The target was a bacterial acyltransferase, or possibly one domain of it.

Target sequence: MPYRNAPISIEDGAWIGAKTTVCPGVTVHRNAILTVGSVATKDMEENGIYQGNPAVKIRERIIKGIQ

Starting antibody Fv, numbered sequentially along each chain: VH: EVQLVESGGGVVQPGGSLRLSCVASGFTLSDYSSNWVRQAPGKGLEWVAFVLPKTNSKYYAESVRGRFTISRDDSKNTVFLQMDSLRPEDTAIYYCAKNGVSDESGDVEFYFEHWGQGTLVTVSS VL: QSALTQPASVSGSPGQSITISCTGTTSVIGFLDYVSWYQQHPGKAPKAIIFDADKRPSGISNRFSGSKFGNTASLTISGLQAEDEADYYCAAFDINEPTLFGGGTKVTVL

In silico complex, binder last:
């Protein structure tokens, strides 16, 4: 199989669970969460909680509003 | 009315196998995460396994990984737990539970919205 | 050792308010916004009473309220009644194991 070499970017506040894979070229955006055993094959949106193989957004983190 | 009904519990020797079933009614099982949660006699709750609705990804507690297999038969609206290499510490009531899902976004809710009555598994000589 | 610590028991008199704590370890502290609480009467399956730290499922009395502060989630039962005598479990999301339960708290109504 050909070797793929593309950057992985993990932004501030991201949480990467145990036994996960972040594939080449994927950006894990700010505060995104990749849960245990998940495989990120696409960019993970800011504040998204991602789970599975392939990982999909299962929930958005709650953003605390003013008032 | 949402119902979850577990079956397949019984008495088995250490090293034996059992297959639990959970039949759902009042909702489509494949639209939700399906969970197994167990409770040893006189003890607290312990999450065991779940399967995701969309990706069919399966997750297991470390205490059962490699011995238990969760699966789903959508045609029967049923989730299963195949339990192999059973140990005395697997003795428990096994509950089937379904998570909530947001009706607007389809987001998985992080709580067990509905529970079955449980089925007892006893592992002893 | 559970990643969520609850007192073994809490008691109160009818009409009083009681609070049950659920304290997370380092691995779960950031996820206490997703804590849920379950009530279990003897011989019965658990029933969800709080999710997302402070929301009630439909049909749950407003006598039950949830909150969090620091590394602790709390369940408060106001107007304590005899039927509230049960075991109570917190549960939280953990990135290293999808769901963790506390050890449970037995509530006694005096």
């Amino acid at each position: 199989m050909p070797y793929r070499n593309a950057p992985i970017s993990i932004e501030d506040g991201a949480w990467i669970g145990a036994k996960t894979t972040v594939c080449p070229g994927v950006t894990v955006h700010r505060n995104a969460i990749l849960t245990v055993g998940s495989v990120a094959t696409k960019d993970m949106e800011e504040n998204g909680i991602y789970q599975g193989n392939p990982a999909v957004k299962i929930r958005e983190r709650i953003i605390k509003g003013i008032q | 009315e949402v119902q979850l009904v577990e079956s397949g519990g019984g008495v088995v020797q250490p090293g034996g196998s059992l297959r639990l079933s959970c039949v759902a009614s009042g909702f489509t099982l494949s639209d939700y995460s399906s969970n197994w949660v167990r409770q040893a006699p006189g003890k607290g709750l312990e999450w065991v396994a779940f399967v995701l609705p969309k990706t069919n990804s399966k997750y297991y507690a470390e205490s059962v990984r490699g011995r238990f297999t969760i699966s789903r038969d959508d045609s029967k609206n049923t989730v299963f737990l195949q339990m192999d290499s059973l140990r005395p510490e697997d003795t428990a009531i096994y509950y089937c539970a379904k998570n909530g899902v947001s009706d607007e976004s389809g987001d998985v809710e992080f709580y067990f919205e509905h529970w079955g009555q449980g089925t007892l598994v006893t592992v002893s000589s | 050792q559970s990643a969520l610590t609850q007192p073994a028991s809490v008691s109160g008199s009818p009409g009083q308010s009681i609070t049950i704590s659920c304290t997370g370890t380092t691995s779960v502290i950031g996820f206490l916004d997703y804590v849920s609480w379950y009530q279990q009467h003897p011989g019965k399956a658990p029933k969800a009473i709080i999710f997302d730290a402070d929301k009630r499922p439909s049909g749950i009395s407003n006598r039950f309220s949830g909150s969090k502060f620091g590394n602790t989630a709390s369940l408060t039962i106001s107007g304590l009644q005899a039927e509230d005598e049960a075991d109570y479990y917190c549960a939280a999301f953990d990135i290293n194991e999808p769901t963790l339960f506390g050890g449970g708290t037995k509530v006694t109504v005096l």

All structures and effects on binding here came from prediction, not laboratory measurement.

We begin with leucine in place of VH Asp107 and arginine in place of VL Phe93. The starting antibody had no reliable pose, so neither old residue had known contacts. The pair was expected to hurt. The variant found no reliable pose either, leaving no contacts to explain why.

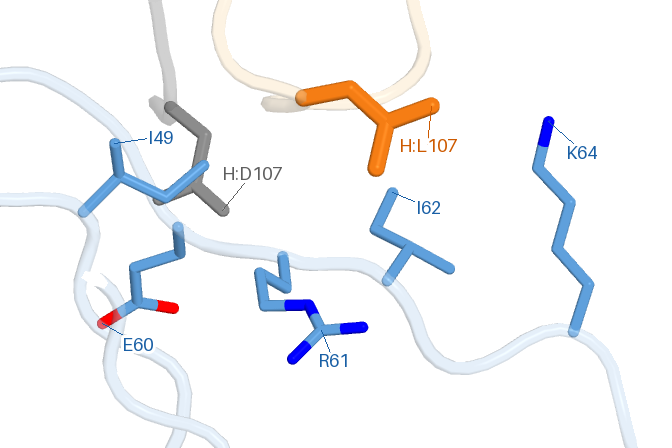
Leucine in place of VH Asp107 near target Glu60, Arg61 and Ile62, with the old binder overlaid on the new pose (old side chain gray, new orange, target blue). In every panel, a dashed line is a polar contact in that particular model; the text follows the consensus of the predictions, so the two can differ.

The second design put leucine in place of both VH Glu109 and VL Ile95, again with no known contacts. It was more likely to bind, by the model, and became the incumbent. Now there was a pose. VL Leu95 packed against target Trp15 and Gly17 and made a backbone-to-backbone hydrogen bond with Ala18, while VH Leu109 only grazed target Arg59. Leucine's shape may have suited the surface beside that tryptophan, though either mutation could have been responsible.

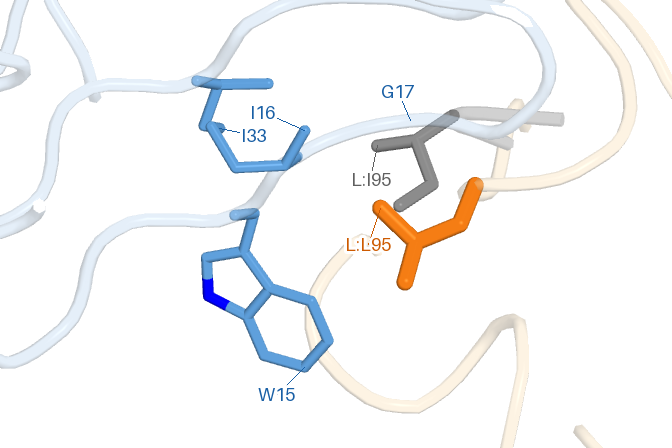
Leucine in place of VL Ile95, with target Trp15, Gly17 and Ile33.

Next came arginine in place of VL Tyr34 and alanine in place of that new VL Leu95. The tyrosine had lain against target Ile49, Arg59 and Ile62, hydrogen bonding to the Ile62 backbone. This design scored far below the incumbent. The pose became uncertain, perhaps because alanine left Trp15 uncovered and arginine brought positive charge toward Arg59.

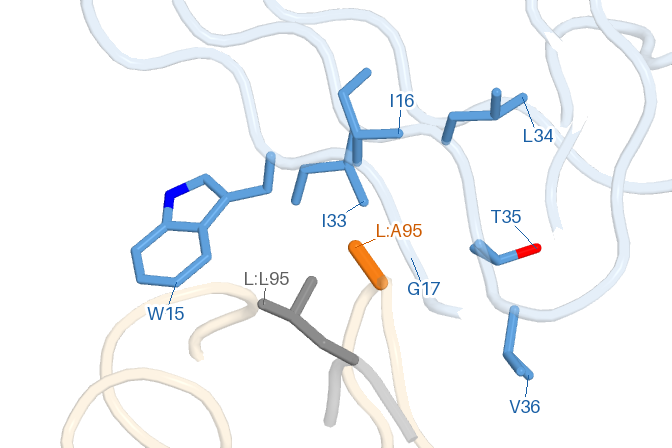
Alanine in place of VL Leu95, overlaid on the earlier pose by target Trp15, Gly17 and Ile33.

Then we had threonine in place of VH Val108 and methionine in place of VL Tyr34. The valine had packed on target Ile58, their backbones hydrogen bonded, and the tyrosine had held Ile62. The mutations were computed to be unfavorable, and no dependable pose remained. Threonine is more polar than valine, a possible drawback beside isoleucine, and methionine offers neither ring nor hydroxyl.

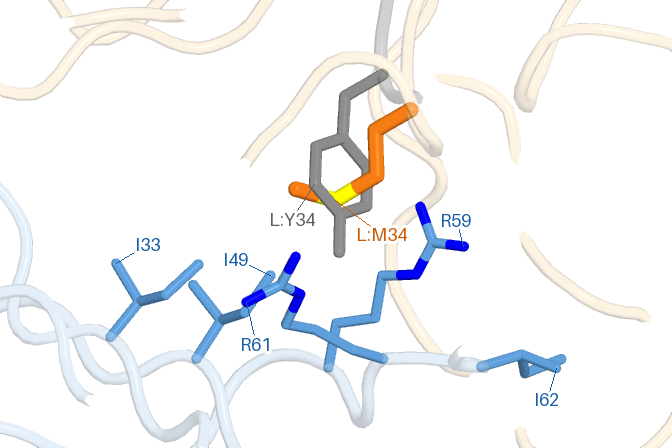
Methionine in place of VL Tyr34, with target Ile49, Arg59 and Ile62.

What about phenylalanine in place of VH Leu52, histidine in place of VL Tyr34 and tyrosine in place of VL Leu95? The leucines had touched target Gln51 and the Trp15 patch, respectively, and the tyrosine the Arg59 region. Together these were predicted to be very harmful. The model could not place the antibody with confidence. Rings may have crowded the leucine sites, while histidine lacked tyrosine's reach.

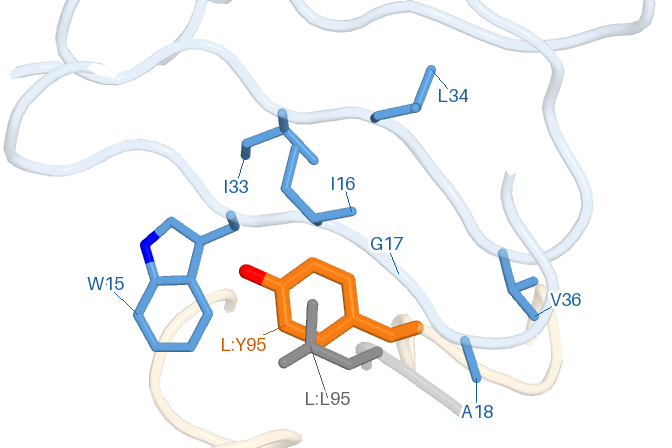
Tyrosine in place of VL Leu95, overlaid on the earlier pose by target Trp15, Gly17 and Ala18.

Another design had glutamine in place of VL Phe31, which rested on target Trp15 and Ile33, and valine in place of VL Tyr34, the partner of Arg59 and Ile62. Binding was much less likely, by the model. No clear pose emerged, plausibly because both rings had been covering nonpolar surface.

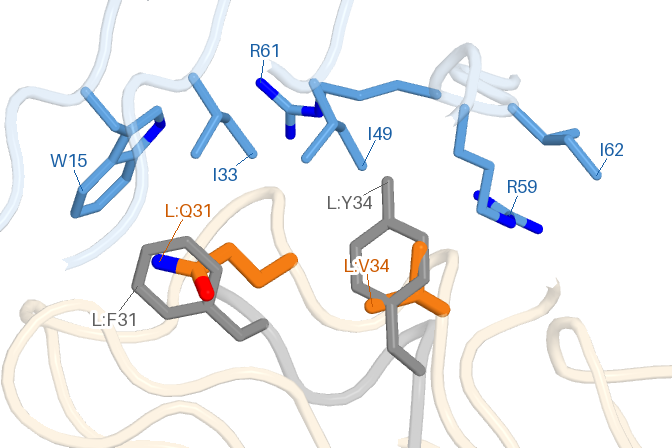
Glutamine in place of VL Phe31 and valine in place of VL Tyr34, with target Trp15, Ile33, Arg59 and Ile62.

We turn to methionine in place of VH Tyr59, which touched target Gly37, and isoleucine in place of VL Tyr34, beside target Ile62. This scored below the incumbent and had no trustworthy pose. Both replacements were hydrophobic, so greasiness alone apparently could not stand in for the tyrosines.

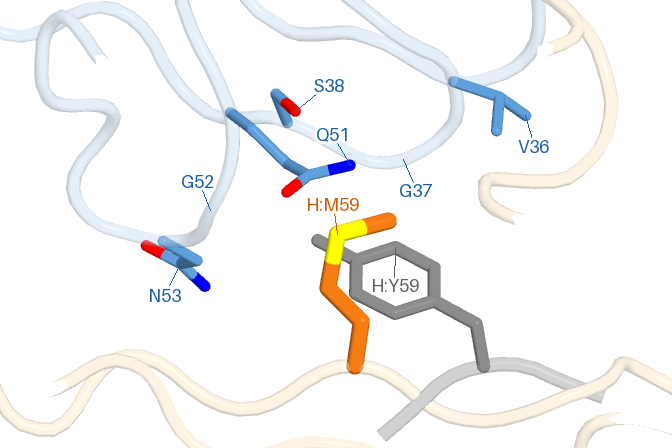
Methionine in place of VH Tyr59, with target Val36, Gly37 and Gln51.

The following design used glutamine in place of VH Leu52, a neighbor of target Gln51, and serine in place of VH Phe110, which packed on target Ile49, Ile58 and Arg59. The pair was expected to hurt badly, and the pose was lost. A small polar serine would presumably have left those strand residues exposed, though the glutamine may have contributed.

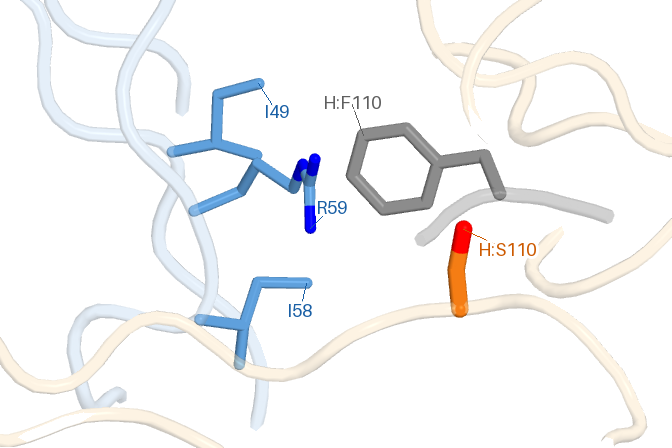
Serine in place of VH Phe110, with target Ile49, Ile58 and Arg59.

Now consider proline in place of both VH Phe50 and VH Thr55. The first had brushed target Gln51, the second Asn53 and Pro54. The model judged the change unfavorable. A pose survived, but neither proline kept a lasting contact. VH Ser57 lost its hydrogen bond to the target Asn53 backbone, VH Tyr59 shifted from target Gly37 to Val36, and VH Asp107 gained a bond to the target Glu60 backbone. Proline's rigidity may have distorted CDR-H2.

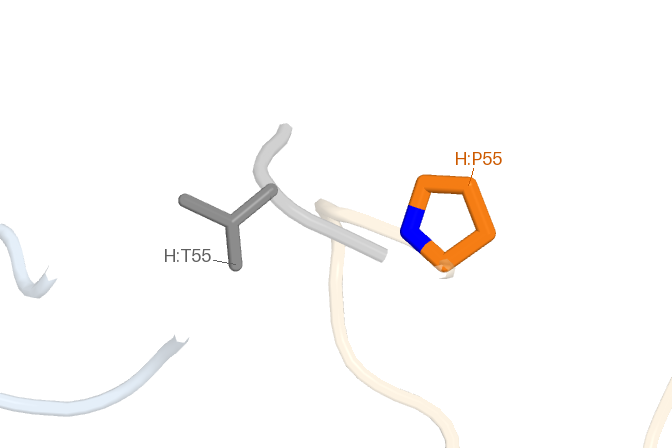
Proline in place of VH Thr55, with the old binder overlaid on the new pose and no target residue near enough to draw.

Then came isoleucine in place of VL Phe31, on target Trp15 and Ile33, and phenylalanine in place of VL Tyr34, on target Ile49, Arg59 and Ile62. These were predicted to be harmful, with no firm pose. Phenylalanine lacks only tyrosine's hydroxyl, which hinted that the hydrogen bond to Ile62 mattered, but losing the ring at VL 31 could equally have explained it.

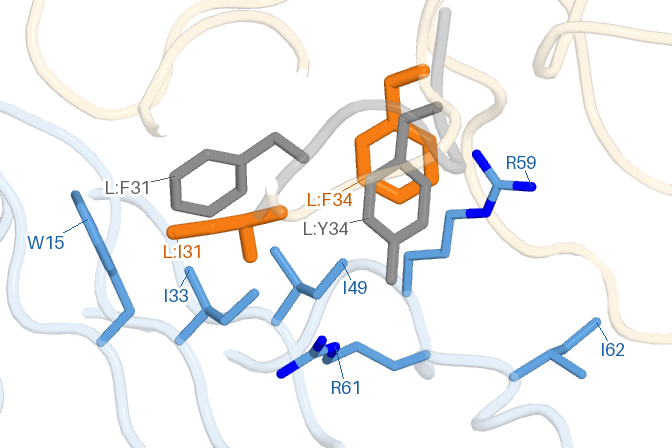
Isoleucine in place of VL Phe31 and phenylalanine in place of VL Tyr34, with target Trp15, Ile33, Arg59 and Ile62.

The next pair was tyrosine in place of VH Phe110, against target Ile49, Ile58 and Arg59, and isoleucine in place of VL Pro98, against target Val36. It scored far below the incumbent. Confidence in the pose vanished. An added hydroxyl may have fitted poorly among the isoleucines, or a beta-branched residue may have upset CDR-L3.

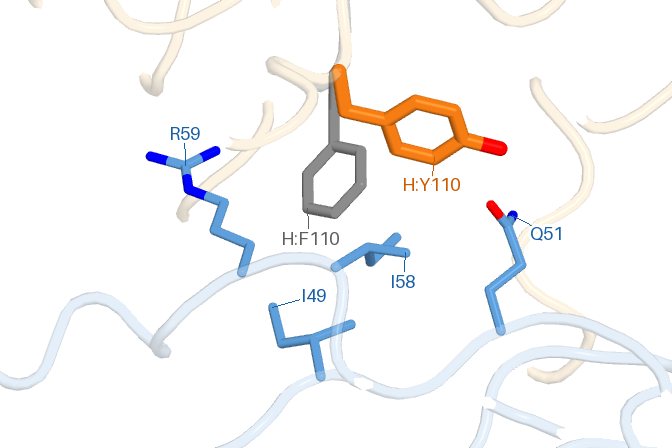
Tyrosine in place of VH Phe110, overlaid on the earlier pose by target Ile49, Ile58 and Arg59.

We move to tryptophan in place of VL Phe93, which had no persistent contact, and leucine in place of VL Pro98, on target Val36. These mutations were expected to help, and gave us a new incumbent. The tryptophan reached target Ile33, Thr35 and Ile49, while leucine kept Val36. The larger ring probably filled a gap, although it was never tested alone.

The interface shifted elsewhere too. VH Phe50 settled on target Gln51, VH Thr55 met target Val56, and VH Tyr59 left target Gly37 and hydrogen bonded to Ser38. VH Glu62 lost a salt bridge to target Lys19, and VL Leu95 its bond to target Ala18.

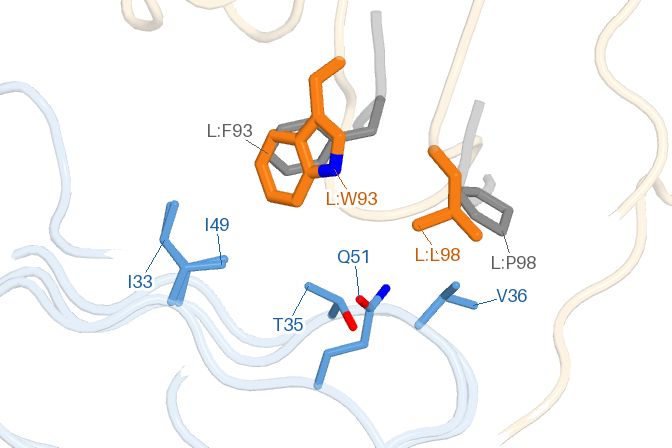
Tryptophan in place of VL Phe93 and leucine in place of VL Pro98, with target Ile33, Thr35, Val36 and Ile49.

On that background came phenylalanine in place of both VH Tyr59 and VL Leu32, with threonine in place of VL Leu98. The tyrosine had packed on target Gln51 and hydrogen bonded to Ser38 and the Gly52 backbone. VL Leu32 had no regular partner, and VL Leu98 touched target Val36. This design was less likely to bind, by the model. VH Phe59 moved to target Val36 and Gly37, VL Phe32 reached target Trp15 and Ile33, and the threonine lost contact. The new packing apparently did not repay what was given up.

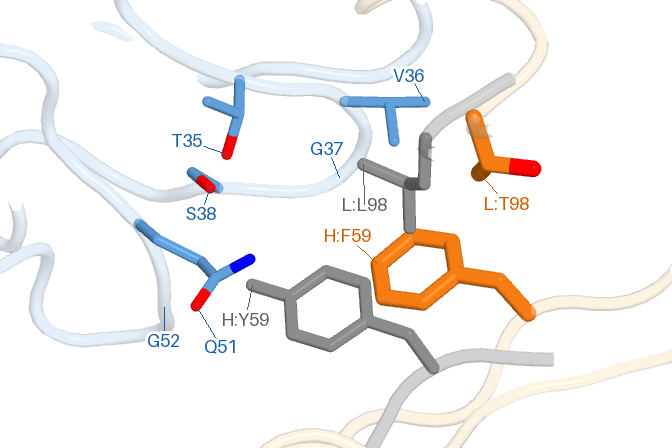
Phenylalanine in place of VH Tyr59 and threonine in place of VL Leu98, with target Val36, Gly37, Ser38 and Gln51.

Phenylalanine in place of VH Tyr59 appeared again, with glycine in place of VH Thr55 and asparagine in place of VH Ser57. Besides the tyrosine's contacts we just saw, the threonine had touched target Val56 and the serine had bonded to the target Asn53 backbone. The trio was computed to be favorable and took over as incumbent. Glycine made no lasting contact, asparagine kept the bond and packed on target Gly52, and phenylalanine lay on Gln51 and Gly52. So the hydroxyl at VH 59 was dispensable here, and glycine may have let the loop settle.

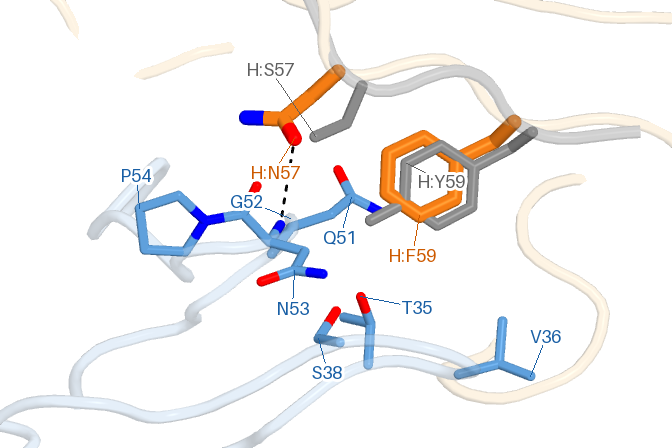
Phenylalanine in place of VH Tyr59 and asparagine in place of VH Ser57, with target Gln51, Gly52 and Asn53.

An earlier pair returned: arginine in place of VL Tyr34 and alanine in place of VL Leu95. The tyrosine still held target Arg59 and Ile62. The leucine now covered target Trp15, Gly17 and Ile33, with a backbone bond to Val36. Again the prediction was very harmful, with no secure pose, suggesting that the intervening gains could not make up for this pair.

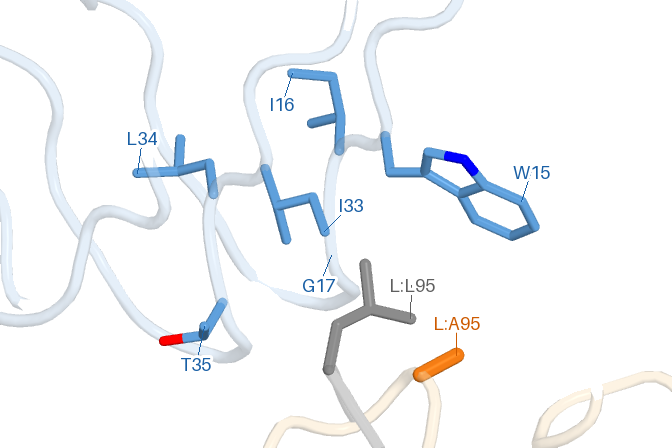
Alanine in place of VL Leu95, overlaid on the earlier pose by target Trp15, Gly17 and Ile33.

Next we had valine in place of VL Asp33 and tryptophan in place of VL Asp52. Both aspartates had touched target Ile62, and the latter formed a salt bridge with Arg59. The design fell far below the incumbent in score, and its pose was unresolved. Removing negative charge near the arginine was a likely cause, as was tryptophan's bulk.

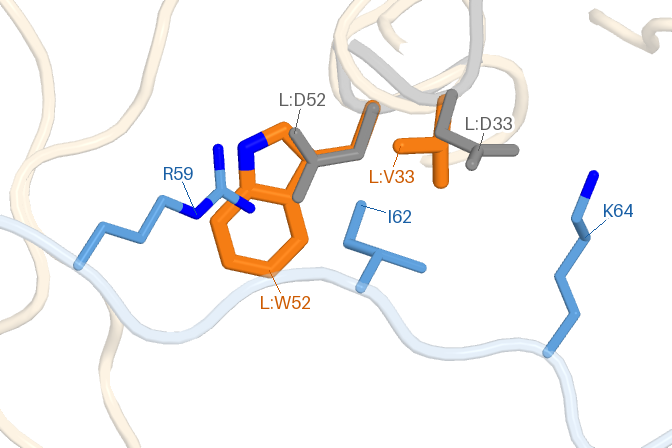
Valine in place of VL Asp33 and tryptophan in place of VL Asp52, overlaid on the earlier pose by target Arg59, Ile62 and Lys64.

Another design placed lysine in place of VH Leu109, which skimmed target Arg59, and methionine in place of VH Phe110, on target Ile49, Ile58 and Arg59. It was computed to be strongly unfavorable. No convincing pose remained. Lysine may have repelled the arginine, and flexible methionine may have packed less well than a flat ring.

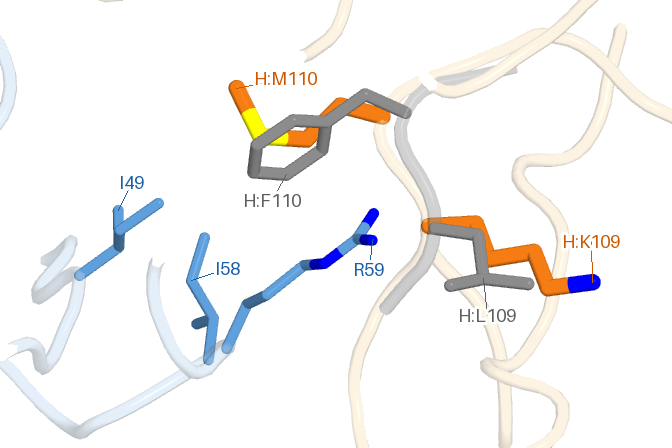
Lysine in place of VH Leu109 and methionine in place of VH Phe110, with target Ile49, Ile58 and Arg59.

Then came serine in place of both VH Pro53, which had no stable contact, and VH Asn57, which touched target Gly52 and bonded to the Asn53 backbone. The pair was predicted to be helpful and was kept. The restored VH Ser57 made the same contacts as asparagine, and VH Ser53 made no lasting ones, so contacts did not explain the gain.

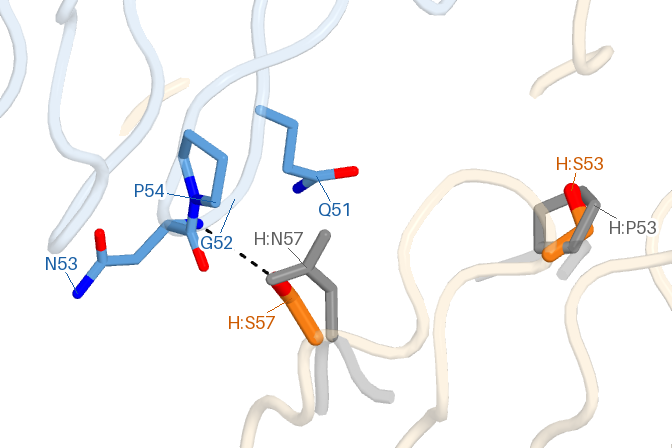
Serine in place of VH Pro53 and VH Asn57, with target Gln51, Gly52 and Asn53.

That was the best design overall, far more likely to bind than the start, by the model, though its interface was only moderately confident. Its new residues were VH Ser53, Gly55, Phe59 and Leu109, and VL Trp93, Leu95 and Leu98.

Final sequence: VH: EVQLVESGGGVVQPGGSLRLSCVASGFTLSDYSSNWVRQAPGKGLEWVAFVLSKGNSKFYAESVRGRFTISRDDSKNTVFLQMDSLRPEDTAIYYCAKNGVSDESGDVLFYFEHWGQGTLVTVSS VL: QSALTQPASVSGSPGQSITISCTGTTSVIGFLDYVSWYQQHPGKAPKAIIFDADKRPSGISNRFSGSKFGNTASLTISGLQAEDEADYYCAAWDLNELTLFGGGTKVTVL

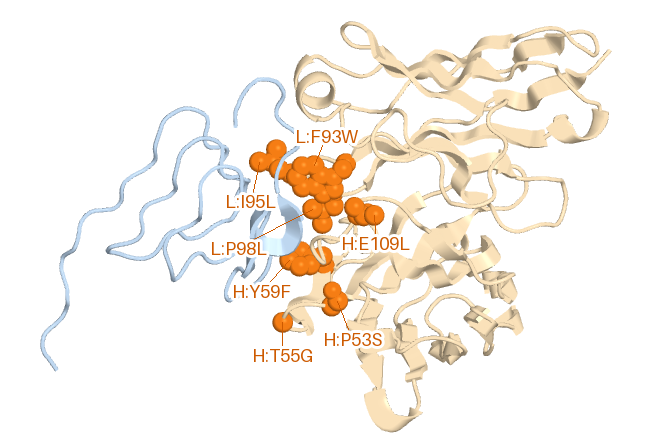
The final complex, with the target pale blue, the binder pale orange and side chains that differ from the start as orange spheres.

So what did this target want? The predictions favored nonpolar cover for the patch around its Trp15, Ile33 and Val36, supplied by VL Phe31, Trp93, Leu95 and Leu98. Around target Ile49, Ile58, Arg59 and Ile62, they favored VH Phe110, VH Val108 with its backbone hydrogen bond, a hydrogen-bonding tyrosine at VL 34 and an acid at VL 52. Along target Gln51 to Asn53, they favored hydrophobic VH Phe50, Leu52 and Phe59, with a small hydrogen-bonding residue at VH 57.

They disfavored designs that replaced VL Phe31, VL Tyr34 or VH Phe110, shrank or enlarged VL Leu95, added prolines around CDR-H2, or brought positive charge toward target Arg59. Because mutations always came in groups, each of these preferences remained an inference.